# Nanobody design against a Francisella chagasin domain protein

The target was the proteinase inhibitor I42 chagasin domain-containing protein from Francisella.

Target sequence: MRKLLLMFVILPLFGYASMTQKDFKGVYADPIVLSEKQHTFNIDLPVDSTEGYKWFLVSPEYGYVNAISFKHDSIDVENSKWGGVDHFKFKTKPEFEDVPQKIVLRFECFQPFKKNVKPLVKKVVILSN

Starting nanobody, numbered sequentially along the chain: QVKLEESGGGLVQAGGSLRLSCAASGRTISDYSMGWFRQTPGKERELVAAILWLGGSTHYADSVKGRFTISRDNAKSTVYLQMNSLKPEDTAVYYCAARYYSTLKDYWGPGTQVTVSS

All structures and effects on binding were computed predictions, not measurements.

## CDR3 and the target's Trp82

With Arg99Gln, the complex was predicted to form less readily. Arg99, in the binder's CDR3, had rested against the target's Trp82, and the mutant gave no reliable pose. Glutamine is shorter and uncharged, so it may have covered the indole ring less well. The starting nanobody remained the working design.

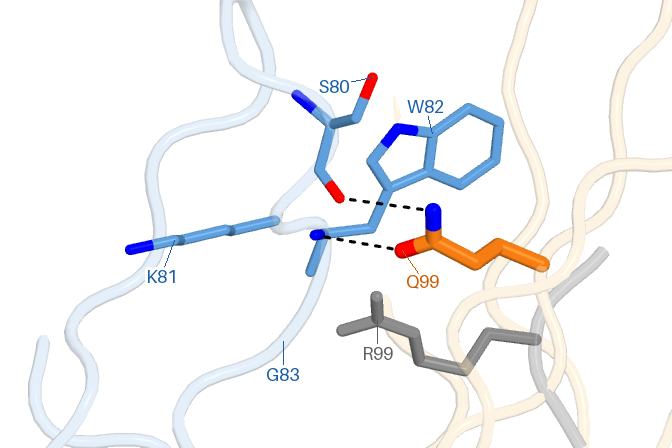
Arg99Gln beside the target's Lys81, Trp82 and Gly83, with the old side chain gray, the new one orange and target residues blue. In every panel, a dashed line is a polar contact in that particular model; only those that persist from model to model count as bonds in the text.

## The patch around the target's Val27 and Pro46

Trp53Phe + Tyr101Phe looked like an improvement in predicted binding. In CDR2, Trp53 had touched the target's Asp23, Val27 and Pro46, and phenylalanine kept Val27 and Pro46. In CDR3, Tyr101 had contacted the target's Val27 and hydrogen-bonded to the Gly26 backbone. Phenylalanine gave up that bond but added Pro46. Plain hydrocarbon rings plausibly suited this nonpolar patch, though neither mutation was tested alone. Both entered the working design.

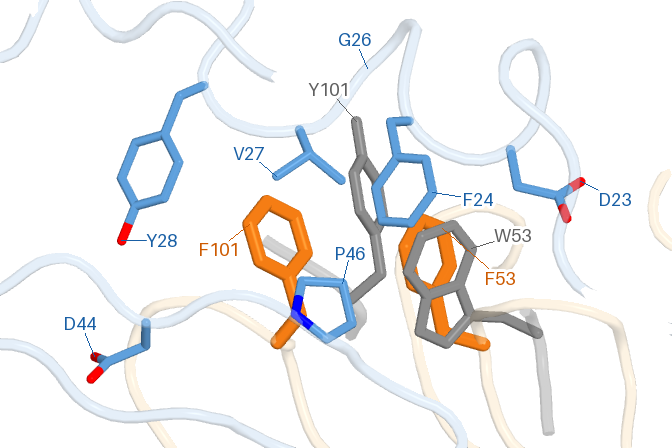
Trp53Phe + Tyr101Phe with the target's Asp23, Gly26, Val27 and Pro46.

The Phe101Trp mutant was expected to bind about as well as the working design. Tryptophan met the same target residues, Val27 and Pro46, so the larger ring apparently fitted without adding anything useful. Phe101 stayed.

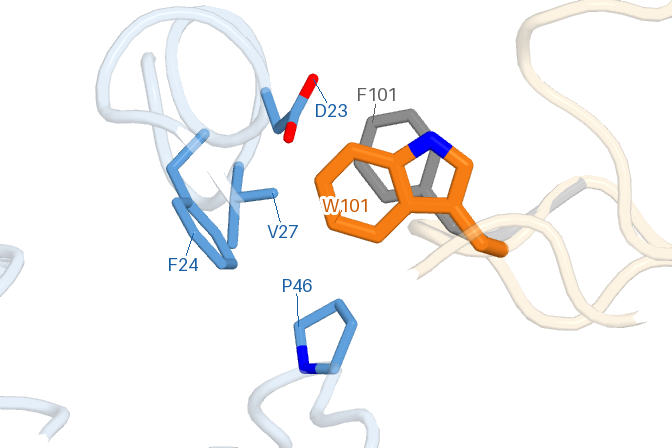
Phe101Trp near the target's Val27 and Pro46, with the old binder laid onto the new pose.

## CDR2 between the target's Met19 and Gly84

Leu52Glu + Leu54Gly seemed to enhance modelled affinity. The binder's Leu52 had only grazed the target's Ile75, whereas glutamate lay against Ile75 and Gly83 and hydrogen-bonded to the Gly84 backbone. Glycine has no side chain to shield its backbone NH, which makes it an accessible partner for a carboxylate.

The binder's Leu54 had covered the target's Met19, Asp23, Phe24, Pro46 and Val47, while Gly54 just brushed Asp23. However, the neighboring Phe53 picked up Met19 and Phe24, perhaps using the vacated space, and framework Leu47 reached the target's Trp82. The two mutations could not be credited separately, and both were carried forward.

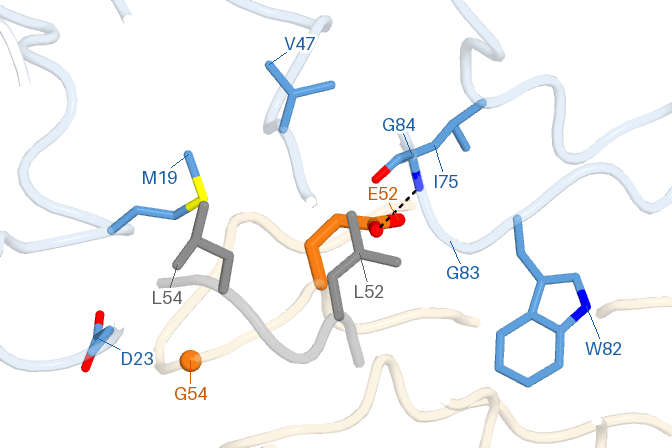
Leu52Glu + Leu54Gly with the target's Met19, Asp23, Ile75, Gly83 and Gly84.

## The surroundings of the target's Trp82

With the working design as the baseline, Arg99Ala sharply lowered predicted affinity. By this stage the binder's Arg99 both lay against the target's Trp82 and hydrogen-bonded to its backbone. A methyl side chain could make no such bond and offered little surface, and the complex could not be placed with confidence. Arginine was retained.

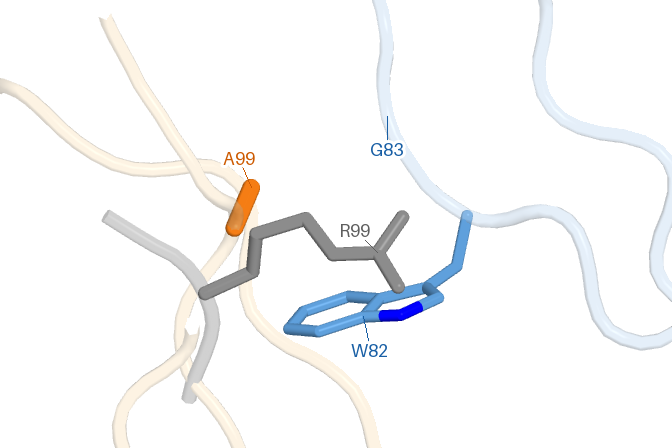
Arg99Ala next to the target's Trp82 and Gly83.

Carrying Ser33Ile, the nanobody was predicted to be a weaker binder. This CDR1 position touched the target's Trp82 with either residue, but the contacts around it changed. The binder's Glu52 lost Ile75 and its bond to Gly84, ending up near the target's like-charged Asp48, and Phe53 lost Val27. A new hydrogen bond from the binder's Ser57 to the target's Thr50 did not make up the difference. The bulkier side chain may have displaced CDR2, and Ser33 was kept.

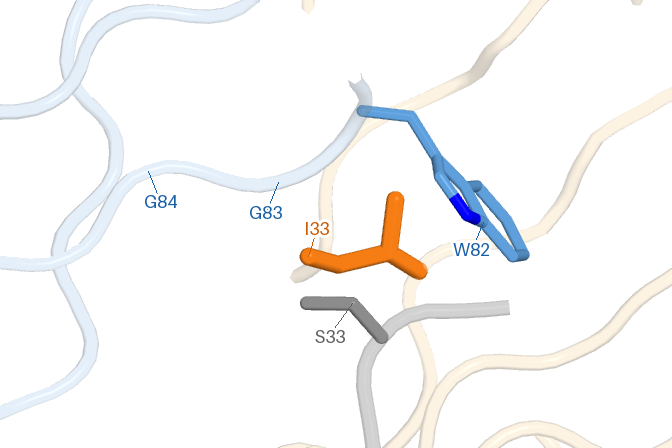
Ser33Ile beside the target's Trp82, Gly83 and Gly84.

With Phe53Tyr + Arg99Ile, the complex was predicted to form much less readily. The binder's Tyr53 gained a hydrogen bond to the target's Asp23 backbone but let go of Met19 and Val27. Ile99 still touched the target's Trp82 but could not make arginine's hydrogen bond, and CDR3's Leu104 lost the target's His87. Given the other results at position 99, losing arginine probably contributed. Neither mutation was kept.

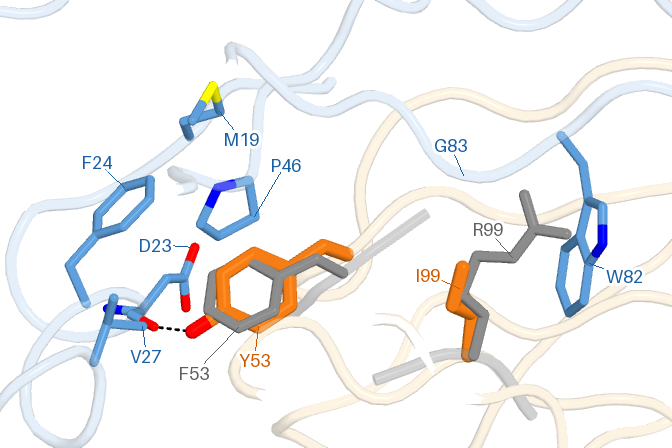
Phe53Tyr + Arg99Ile with the target's Met19, Asp23, Val27 and Trp82.

## The CDR2 turn and nearby CDR1 positions

Gly54Ala + Ser57Glu looked like a step backward in the predictions. Where glycine had brushed the target's Asp23, Ala54 contacted Ser18, Met19 and Asp48, hydrogen-bonding to Asp48 through its own backbone. Glu57 exchanged serine's hydrogen bond to Asp48 for contact with the target's Thr50.

The pose shifted. The binder's Glu52 traded its Gly84 bond for one to the Ser49 backbone, close to Asp48, while Phe53 lost Val27 and His59 lost Thr50. Phe101 gained the target's Phe24. Extra negative charge near Asp48 or reduced freedom in the turn could have been responsible, and the pair was dropped.

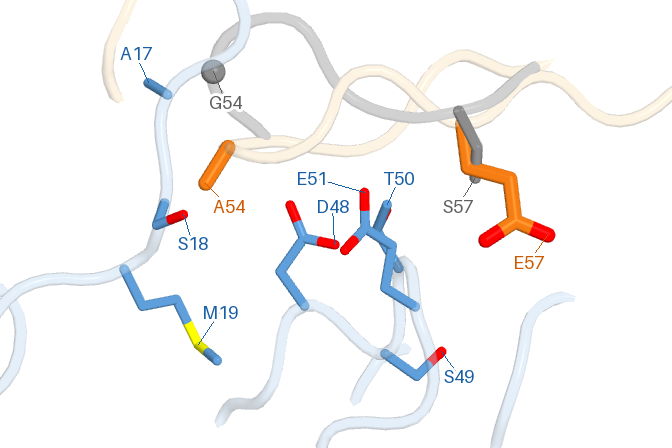
Gly54Ala + Ser57Glu near the target's Met19, Asp48 and Thr50, with the old binder laid onto the new pose.

The Gly35Met + Gly56Glu mutant was expected to bind far less tightly than the working design. CDR1's Gly35 had lightly touched the target's Trp82, and CDR2's Gly56 had no consistent contact. No dependable pose emerged. Methionine might have filled space needed by Trp82, or glutamate might have disturbed the turn. Both glycines stayed.

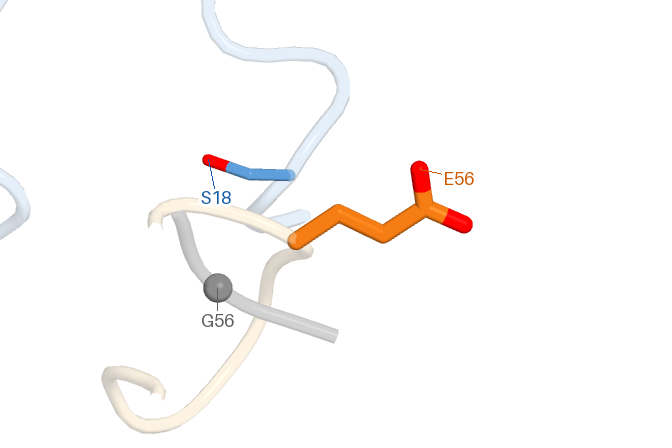
Gly56Glu near the target's Ser18, with the mutant laid onto the earlier design's pose.

Phe53Tyr + Gly56Asp seemed to diminish computed affinity. The binder's Tyr53 held the target's Val27 and Pro46 but lost Met19, Asp23 and Phe24. Asp56, like the glycine before it, found no lasting partner. Both tyrosine mutants had now lost Met19, suggesting that a hydroxyl fitted this patch poorly, although each carried a second mutation. The working design was unchanged.

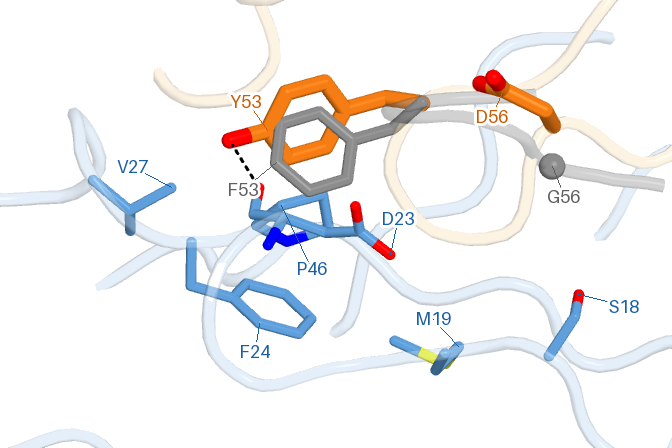
Phe53Tyr + Gly56Asp with the target's Met19, Asp23, Phe24, Val27 and Pro46.

Relative to the working design, Ser33Lys + Gly54Asp lowered predicted affinity. Lys33 kept serine's contact with the target's Trp82 and added a hydrogen bond to its backbone, but Asp54 sat near the target's Glu51, another acid. In a shifted pose, the binder's Phe53, Phe101 and Leu104 gained the target's Asp48, Met19 and Pro46, respectively. Meanwhile Leu47 lost Trp82, and Glu52 lost Ile75 and its Gly84 bond. That loss at Glu52 echoed Ser33Ile, consistent with limited room at position 33, though repulsion at position 54 may also have mattered. Neither mutation was adopted.

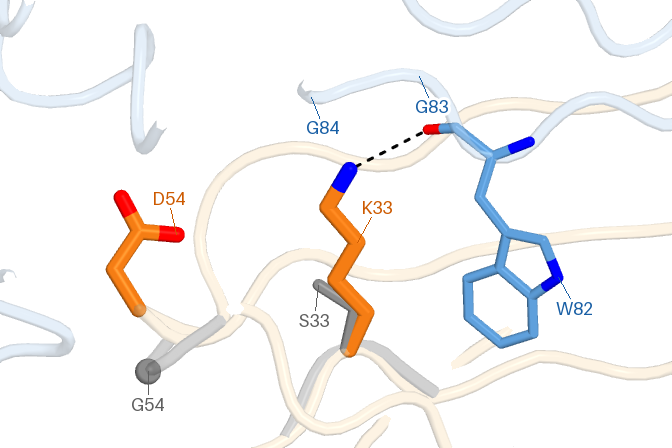
Ser33Lys + Gly54Asp with the target's Trp82, Gly83 and Gly84, the old binder laid onto the new pose.

Carrying Glu52Asp + Gly56Lys, the nanobody probably bound more weakly, according to the prediction. Asp52 made none of glutamate's contacts with the target's Ile75, Gly83 and Gly84, and instead lay near Asp48. Being one methylene shorter, it apparently brought the charge without the reach. Lys56 only skimmed the target's Tyr16, Ala17 and Ser18. The pair was discarded.

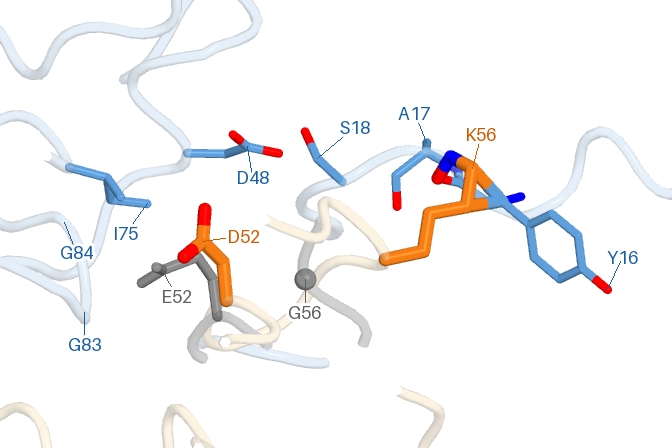
Glu52Asp + Gly56Lys with the target's Ala17, Ser18, Asp48, Ile75 and Gly84.

## The base of CDR3 and the far side of CDR2

With Gly35Ala + Arg99Pro, the complex was predicted to form far less readily, and its pose was uncertain. Both binder positions had bordered the target's Trp82. Proline removed arginine's hydrogen-bonding side chain and would have constrained the CDR3 backbone, which could account for the result whatever alanine did. Neither was carried forward.

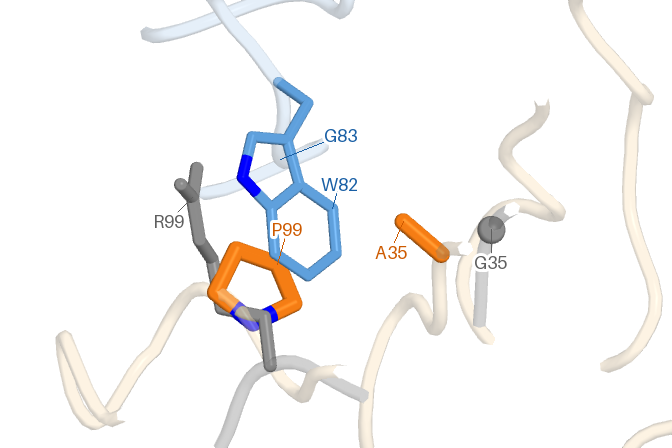
Gly35Ala + Arg99Pro beside the target's Trp82 and Gly83.

His59Tyr + Ala98Leu looked like a large step backward for modelled binding. In CDR2, Tyr59 met the target's Thr50, Ile75 and Val77, just as histidine had. In CDR3, position 98 still only grazed the target's Trp82. These contacts did not explain the drop. Elsewhere, the binder's Glu52 lost its Gly84 bond and Phe101 lost Val27, so added bulk may have nudged the loops. His59 and Ala98 remained.

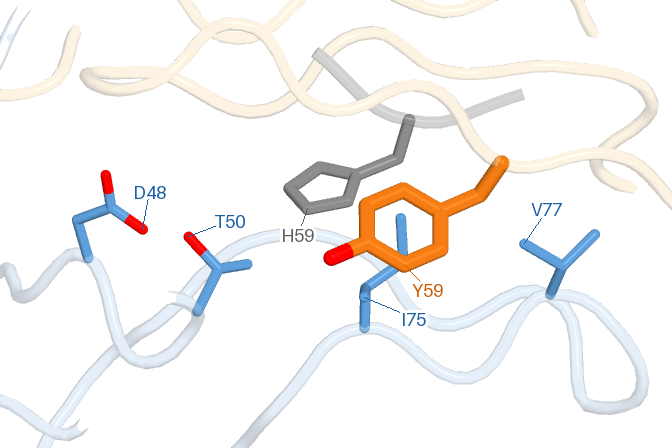
His59Tyr with the target's Thr50, Ile75 and Val77.

The Ser57Pro mutant was expected to bind more tightly than the working design. Serine's hydrogen bond to the target's Asp48 gave way to the proline ring lying against Met19 and Asp48, and CDR3's Ser102 gained contact with the target's Asp44. Proline offered nonpolar surface without the charge that glutamate had brought here, and may also have steadied the turn. It joined the working design.

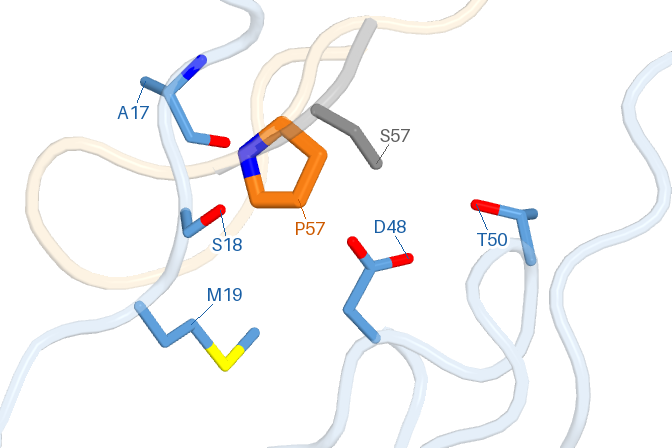
Ser57Pro next to the target's Met19, Asp48 and Thr50.

## The complete interface

The best design overall carried Leu52Glu + Trp53Phe + Leu54Gly + Ser57Pro + Tyr101Phe. It had a confidently modelled interface and was predicted to bind far better than the starting nanobody.

Final sequence: QVKLEESGGGLVQAGGSLRLSCAASGRTISDYSMGWFRQTPGKERELVAAIEFGGGPTHYADSVKGRFTISRDNAKSTVYLQMNSLKPEDTAVYYCAARYFSTLKDYWGPGTQVTVSS

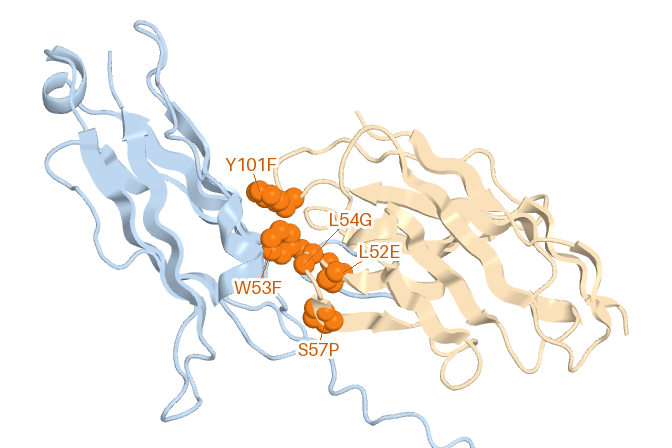
The final complex, with the target pale blue, the binder pale orange and side chains that differ from the start as orange spheres.

## What the target wanted from a binder

The predictions favored enclosing the target's Trp82 with the binder's Ser33, Phe37, Leu47, Ala97 and Arg99. Every replacement of Arg99 fared worse, including those that isolated it. Small residues appeared preferable at position 33 and, on evidence from paired mutations only, at 35 and 98.

Over the target's Met19, Phe24, Val27 and Pro46, the predictions favored nonpolar rings: phenylalanine at binder position 53, and phenylalanine or tryptophan at 101. The preferred CDR2 had Glu52 reaching the target's Gly83 and Gly84 backbone, glycines at 54 and 56, Pro57 against Met19 and Asp48, and His59 against Thr50, Ile75 and Val77.

The changes to avoid, on these predictions, were losing Arg99, adding bulk around Trp82, shortening Glu52, putting tyrosine at 53 and introducing acids into the CDR2 turn near the target's Asp48 and Glu51. The last three were seen only in paired mutations and were less certain.